An aspartate on a target helix sits at the centre of this site, ringed by nanobody side chains. The target is a TetR family transcriptional regulator from Algimonas, possibly a single domain of it. Every structure here is computed, and every rise, fall or lack of change in binding is an estimate rather than a measurement.

Target: MGPKTTAKKGRPALFDPDRVIEQVADLFWDHGYDGVSVSDITAATGLSKSSLYNRFESKDALFALALRRYHIQTVQAGANWLALDDGTDPMEKLDQLLAGPANDVHGSGDARGCFLCNTSADGLGRSPDIDTLVEDGFALLEAGLITLLTRFSPTAPPSQIRDAARLVLTSYMGLRVRSRTRPARAEFDSVRTATVQAIRLILK

Starting nanobody: EVQLVESGGGLVQAGESLRLSCAASGSISDDKIMGWYRQPPGKQREGVAAISYLGHKHYAESVKGRFAISKANAKNTVYLQMNSLRPEDTAVYYCKVINIYGVYWGQGTQVTVSS

Predicted complex (target, then binder):
């Protein structure tokens, strides 16, 4: 889908709603809900306030759509990757997951953390629909980890697998939260190595 | 487009129950989030309850323990069981759907709780 010519007459401008949601998601991921004004959105998307709200209704709706896009494109994809039996050693996949935060901060310079985690941290008193989206995201990642760790230790009790998956998820989320302060790679690596070793001991 | 039809509103006495339903039709995907909002007289619309496509449920603090959300996926229908109703629950109740196509609202159904 290439760029579209902007319409000039009184009819709505030609725009791709998926592209608009992508642009808005980048803003919310970087700055949070309260850190993004309607003016920021109009500047980033090139849409007038009236055009924006005619299609999407409100800033709240845009935030929900942005978070839902992140959920599909990042959280579901990550969970599917964790669950996929592609012949990779399950513990190597675990190590790759936990290496991601350091690689993002110290490779590409991306220290935005996790949009899902950032929303969770801001979210006291948030609308129920945003809360379900956040909970669904964590549940998908946990389910992917359960599938992965079951492949590593197929005879382990289900409760041990679940507890190990929760430990990994919490450690991963912690690394993503800390990413926003750009810790040294060694600090990331310390947690990654310790977590992998702990899981090997728990599920031997 | 998604169309939402609410039903089940009405006038009840404090302490009684009502069950709202909202049937969704049109361009619906399986990964939708369905929920209920309400607008009390003279106040802003506020979230009440939501249920995700994975079945996770969340409630506003003011209704926890009294209201229960559920869904029937085969019918694309969401329900709100409202127990122990109070005068402050008086509002127009709106169904909301979030899916891959956008955010959609029903027309609303009035719930009035007399003391």
């Amino acid at each position: 889908m290439g760029p579209k010519t902007t319409a000039k007459k009184g009819r709505p401008a030609l725009f791709d709603p998926d592209r608009v949601i992508e642009q808005v998601a980048d803003l919310f991921w970087d700055h949070g809900y309260d850190g993004v004004s309607v003016s920021d959105i109009t500047a980033a998307t090139g849409l007038s306030k009236s055009s924006l709200y005619n299609r999407f209704e409100s800033k709240d709706a845009l935030f929900a759509l942005a978070l839902r896009r992140y959920h599909i494109q990042t959280v579901q994809a990550g969970a599917n990757w964790l669950a996929l039996d592609d012949g990779t050693d399950p513990m190597e996949k675990l190590d790759q997951l936990l290496a991601g935060p350091a690689n993002d901060v110290h490779g590409s310079g991306d220290a935005r953390g996790c949009f899902l985690c950032n929303t969770s941290a801001d979210g006291l008193g948030r609308s129920p629909d945003i809360d379900t989206l956040v909970e669904d995201g964590f549940a998908l990642l946990e389910a992917g980890l359960i599938t992965l760790l079951t492949r590593f230790s197929p005879t382990a009790p289900p409760s041990q697998i679940r507890d190990a998956a929760r430990l990994v998820l919490t450690s991963y989320m912690g690394l993503r939260v800390r990413s926003r302060t750009r810790p040294a790679r060694a600090e990331f690596d310390s947690v990654r190595t310790a977590t992998v070793q702990a899981i090997r001991l728990i599920l031997k | 487009e998604v169309q939402l039809v609410e039903s089940g509103g009405g006038l009840v006495q404090a302490g009684e129950s009502l069950r709202l339903s909202c049937a969704a039709s049109g361009s619906i995907s399986d990964d939708k989030i369905m929920g209920w909002y309400r607008q009390p007289p003279g106040k802003q619309r506020e979230g009440v309850a939501a249920i995700s496509y994975l079945g996770h449920k969340h409630y506003a603090e003011s209704v926890k323990g009294r209201f229960a959300i559920s869904k029937a996926n085969a019918k694309n229908t969401v329900y709100l069981q409202m127990n122990s109703l109070r005068p402050e629950d008086t509002a127009v109740y709106y169904c909301k759907v979030i899916n891959i196509y956008g955010v959609y609202w029903g027309q609303g159904t009035q719930v009035t709780v007399s003391s």

Numbering runs sequentially along each chain, without an antibody scheme. The central aspartate is target Asp129, with acidic Glu135 and Asp136 along its helix and basic Arg55 and Arg68 elsewhere in the site. All mutations are in the binder, and each mutant is compared with the working design, initially the starting nanobody.

## Serines in CDR2 and CDR3

Y53S+K96S is predicted to weaken binding. Binder Tyr53 hydrogen-bonds to target His71 and Gln76, while binder Lys96 forms a salt bridge with Asp129. Neither serine keeps a steady contact, probably for lack of reach and, at 96, of charge.

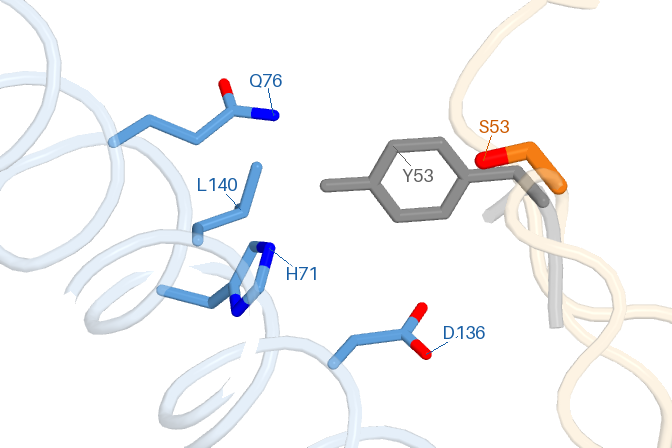
Y53S near target His71 and Gln76, with the old side chain gray, the new one orange and target residues blue. Throughout, dashed lines are the polar contacts of just the one model drawn; the discussion ignores those that don't recur across predictions.

## Longer charged side chains

With D31E+K96R, computed binding goes down. In CDR1, Asp31 packs and forms a salt bridge against target Arg68. Glutamate loses both, keeping the backbone hydrogen bond and adding one to target Gln76. Binder Arg96 still pairs with Asp129, though binder Ile33 stops packing there. Preserving charge seems insufficient when side-chain length changes.

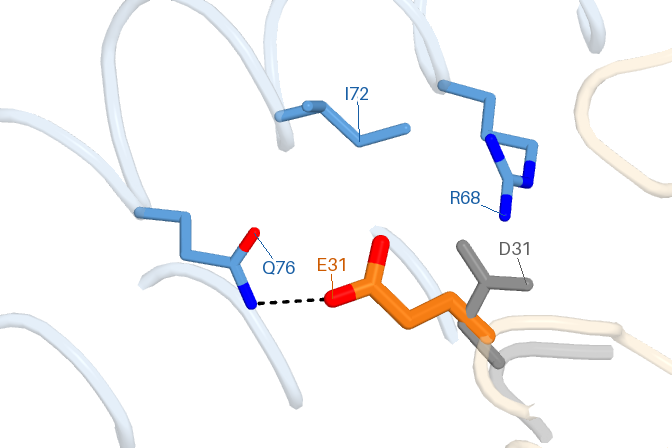
D31E beside target Arg68, Ile72 and Gln76.

## Positions 54 and 59

Predicted binding is much weaker for L54Y+Y59V, both in CDR2. Binder Leu54 packs against target Asp136 and Leu140, whereas binder Tyr59 only grazes Pro128. The mutant cannot be placed reliably on the target, so contacts offer no explanation.

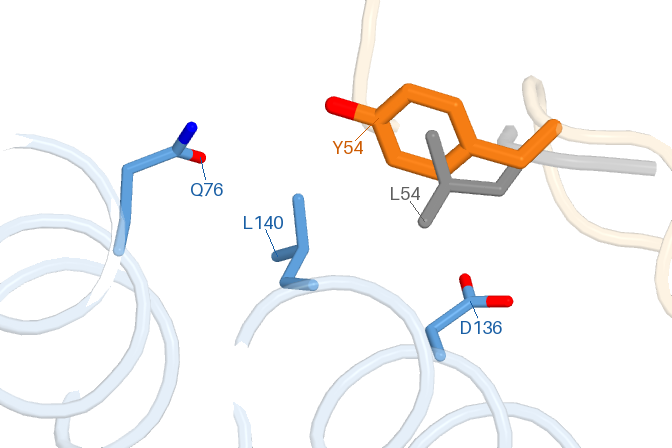
L54Y with target Gln76, Asp136 and Leu140.

## The CDR2 tip and position 96

The predicted effect of Y53L+L54R+K96H is negative. Leucine lacks the hydroxyl of binder Tyr53 and makes no steady contact. Binder Arg54 only brushes target Asp136 and Leu140, despite a charge complementary to the aspartate. Binder His96 trades the Asp129 salt bridge for a hydrogen bond. Any of these could contribute.

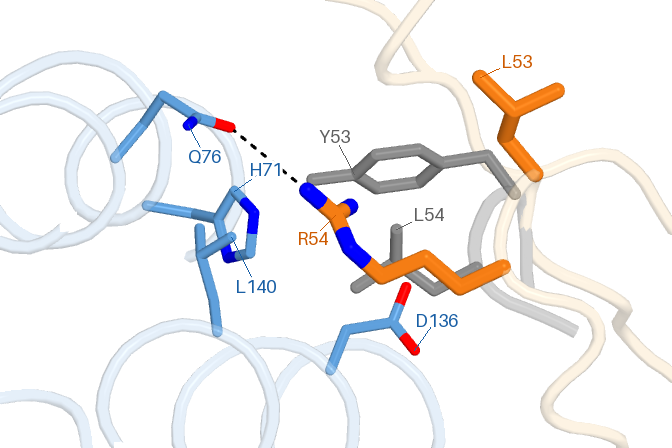
L54R and Y53L near target His71, Gln76, Asp136 and Leu140.

## The flanks of CDR2

I51N+Y59I is predicted to weaken binding greatly. Binder Ile51 and Tyr59 have only glancing contact with target Thr132 and Pro128, and no dependable complex emerges. Ile51 typically points into a nanobody's core, so a polar replacement might unsettle the loop.

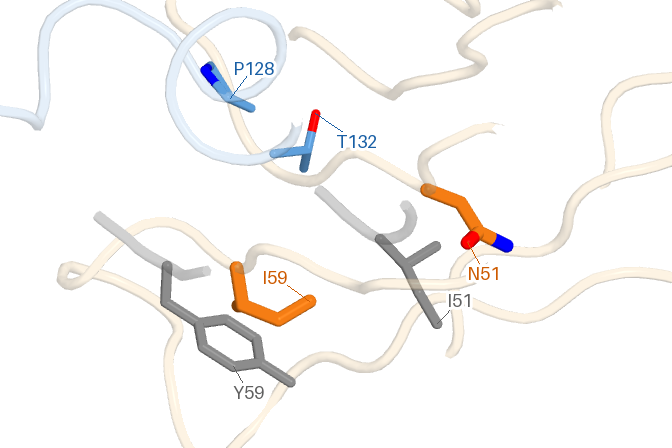
I51N and Y59I with target Pro128 and Thr132.

## Charges at 58 and 102

Computed binding goes up sharply with H58K+G102E, which becomes the working design. In CDR2, Lys58 keeps histidine's packing on target Pro128, Asp131 and Thr132, and replaces its hydrogen bond to Glu135 with a salt bridge and packing. In CDR3, Gly102 only skims target Leu65, but glutamate packs and forms a salt bridge against Arg55.

Binder Ser29 also gains a hydrogen bond to target Arg68, and binder Tyr101 settles against Pro17 and Asp18. Both mutations supply a complementary charge, a plausible source of the gain, but their shares are unknown.

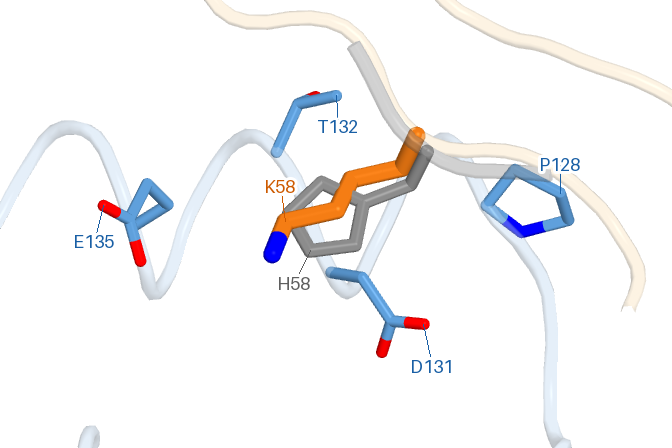
H58K against target Pro128, Asp131, Thr132 and Glu135.

## Replacing two isoleucines

I33T+I100E leaves predicted binding about the same. In CDR1, the smaller Thr33 stays against target Asp129 but loses Leu133. In CDR3, Glu100 gives up isoleucine's packing on target Arg68 without forming a salt bridge. Neither isoleucine appears essential, although a new hydrogen bond from binder Tyr37 to target Ser127 may compensate.

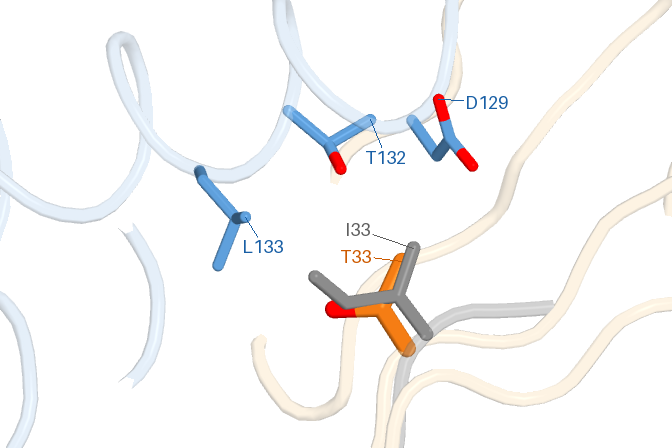
I33T beside target Asp129, Thr132 and Leu133.

## The CDR2 tip and position 102

For Y53I+L54V+E102R, the predicted effect is strongly negative. Binder Ile53 loses the hydrogen bonds to target His71 and Gln76, and the shorter Val54 no longer reaches Leu140. Binder Arg102 still packs on target Arg55, but now sets positive charge against positive charge. Repulsion probably compounds the CDR2 losses.

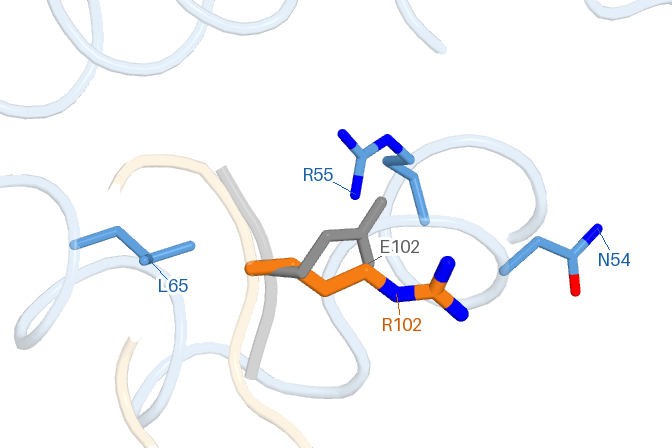
E102R near target Asn54, Arg55 and Leu65.

## Side chains facing Asp129

Computed binding goes down steeply with A50Y+I98V. Binder Ala50 in CDR2 fits against target Pro128 and Asp129, and Ile98 in CDR3 also rests on Asp129. Tyrosine may be too bulky for alanine's space, but without a trustworthy model of the complex this is conjecture.

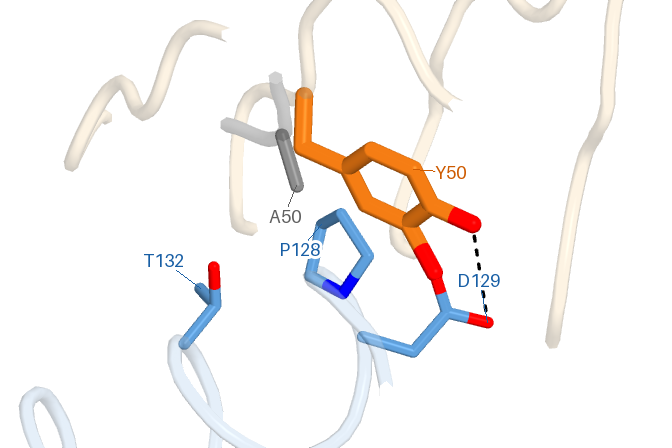
A50Y with target Pro128, Asp129 and Thr132.

## Glutamate and proline

Predicted binding is weaker with Y53E+I100P. Binder Glu53 loses tyrosine's contacts with target His71 and Gln76 and only grazes Asp136, a like charge. Binder position 100 shifts from target Arg68 to Ile72, and neighbouring Tyr101 leaves Pro17 and Ile21, suggesting that proline reshapes CDR3.

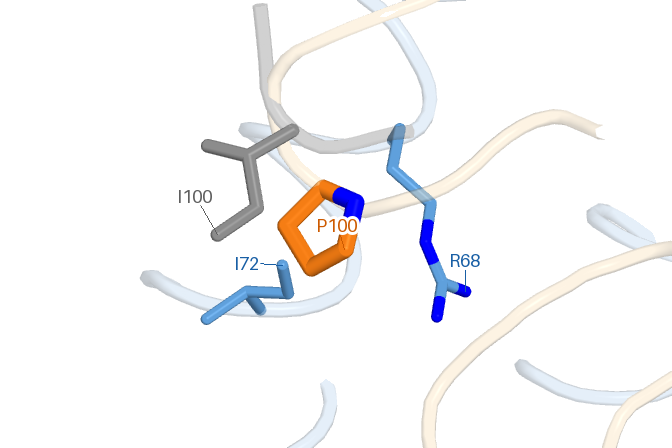
I100P near target Arg68 and Ile72.

## Positions 52, 58 and 100

S52A+K58R+I100T is predicted to weaken binding substantially. In CDR2, Ala52 packs on target Thr132 and Asp136 but lacks serine's hydroxyl for hydrogen bonding to Asp136. Binder Arg58 keeps the Glu135 salt bridge while losing its packing there, and Thr100 only brushes Arg68. Since the earlier Glu100 mutant tolerates losing Arg68 packing, the CDR2 mutations are likelier causes.

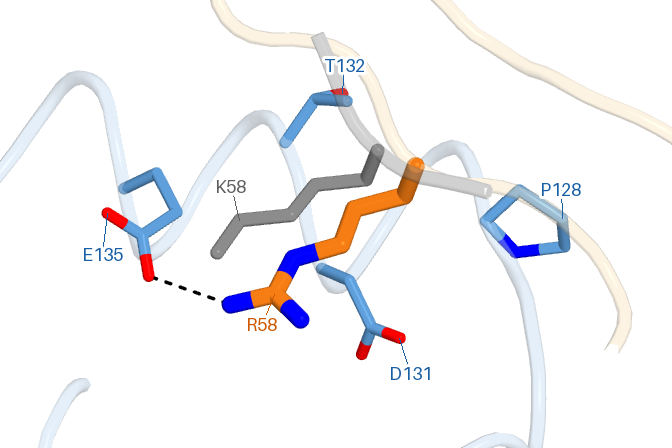
K58R against target Pro128, Asp131, Thr132 and Glu135.

## Asparagine and phenylalanine

Computed binding is essentially unchanged by Y59N+E102F. Binder Asn59 remains marginal to target Pro128. Binder Phe102 gives up the salt bridge but packs on target Arg55 and Phe56, while Tyr101 loses its backbone hydrogen bond to Arg55. Aromatic packing may therefore substitute for charge pairing at 102.

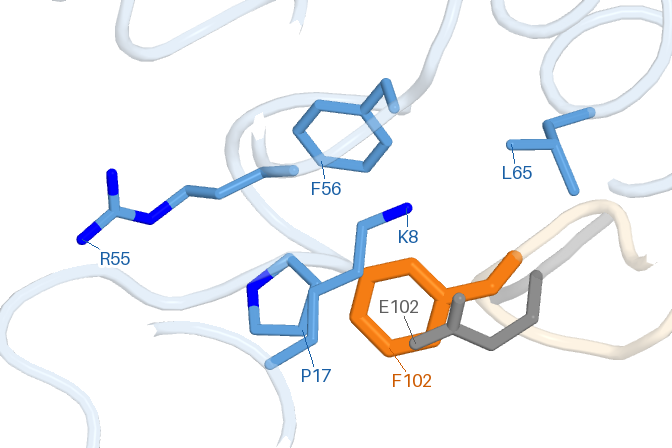
E102F among target Pro17, Arg55, Phe56 and Leu65.

## Moving a tyrosine within CDR3

I98Y+Y101M has a large negative predicted effect. Binder Tyr98 adds a hydrogen bond to target Asp129 and packing on Ala64 and Leu65. Binder Met101 keeps Asp18 and Ile21 but loses Pro17 and the backbone bond to Arg55. Binder Glu102 and Val103 also lose packing, so the larger residue at 98 may displace the loop.

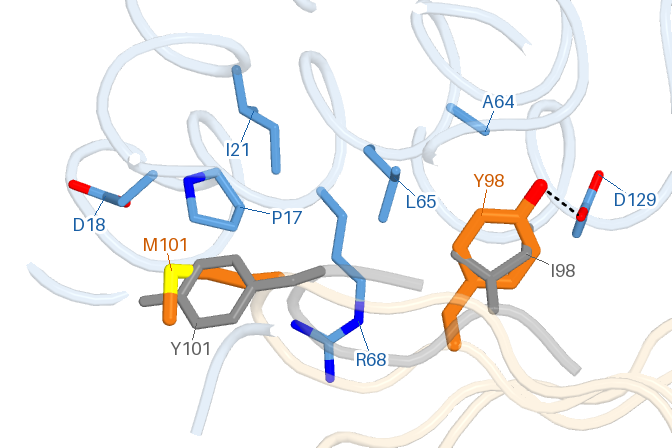
Y101M and I98Y near target Asp18, Ile21, Ala64, Leu65 and Asp129.

## Threonine and proline

With K57T+I98P, predicted binding is far weaker. Binder position 57 in CDR2 only skims target Thr132 either way. Binder Pro98 loses isoleucine's packing on Asp129, and Tyr101 loses contacts with Ile21 and Arg55. Proline's constrained backbone could be distorting CDR3.

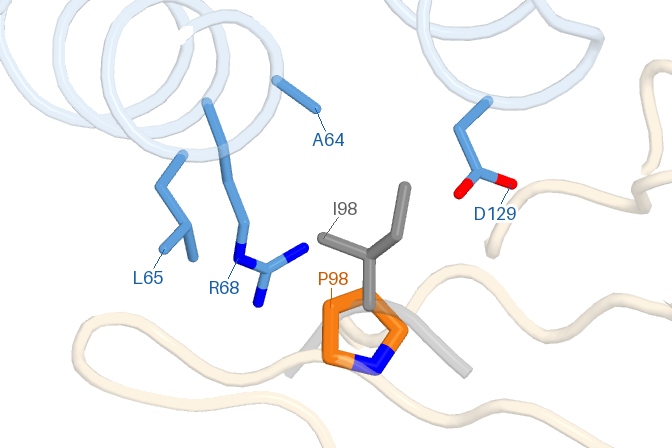
I98P with target Ala64, Leu65, Arg68 and Asp129.

## Two leucines and a glycine

I28L+I100G+Y101L is predicted to strengthen binding and becomes the working design. Position 28 in CDR1 has no steady target contact before or after. Binder Gly100 replaces packing on target Arg68 with a backbone hydrogen bond. Binder Leu101 leaves Pro17, Asp18 and Arg55, keeps Ile21, and packs on Arg68 and Arg69.

Binder Asp31 gains a hydrogen bond to target Gln76, while Ser29 loses Arg68, and Ile33 and Ala50 leave Asp129. Glycine's flexibility may let CDR3 reseat itself, though no mutation is isolated.

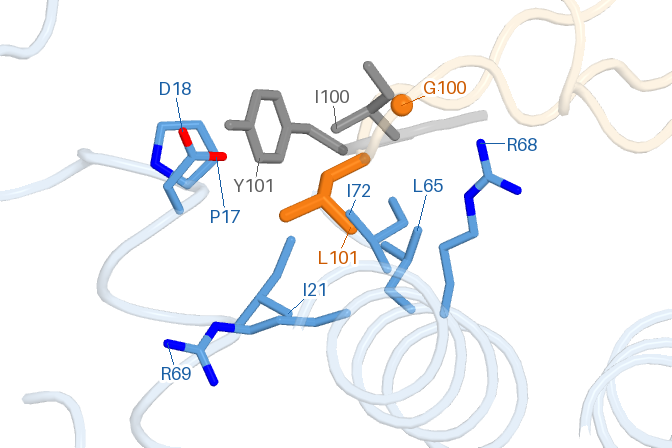
Y101L and I100G near target Ile21, Arg68 and Arg69.

## What the target wants

The best design overall carries I28L+H58K+I100G+Y101L+G102E. Its modelled interface is confident, and predicted binding is much stronger than at the start.

Final nanobody: EVQLVESGGGLVQAGESLRLSCAASGSLSDDKIMGWYRQPPGKQREGVAAISYLGHKKYAESVKGRFAISKANAKNTVYLQMNSLRPEDTAVYYCKVINGLEVYWGQGTQVTVSS

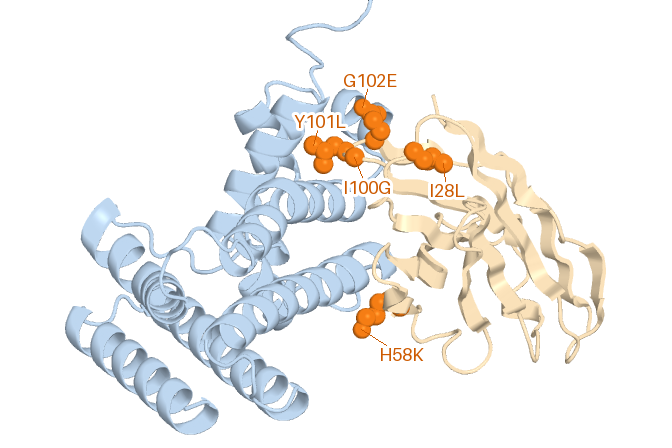
The final complex, with the target pale blue, the binder pale orange and side chains differing from the start as orange spheres.

Because mutations always come in groups, preferences at single positions are inferences. Along the target's acidic helix, the predictions favor lysines at binder 96 and 58, pairing with Asp129 and Glu135, and hydrogen bonds from Tyr37 to Asp129 and from Ser52 and His56 to Asp136. They favor a small residue at binder 50, isoleucine at 98, leucine at 54 against target Leu140, and tyrosine at 53 reaching His71 and Gln76.

Around target Arg68, they favor binder Asp31 for the salt bridge, with Gly100 and Leu101 together supplying a backbone bond and packing. Facing target Arg55, binder 102 can be glutamate or aromatic.

The predictions argue against positive charge at binder 102, bulk at 50 or 98, proline at 98 or 100, and a polar residue at 51. Every mutant that replaces Tyr53, Leu54, Lys96 or Ile98 has weaker computed binding.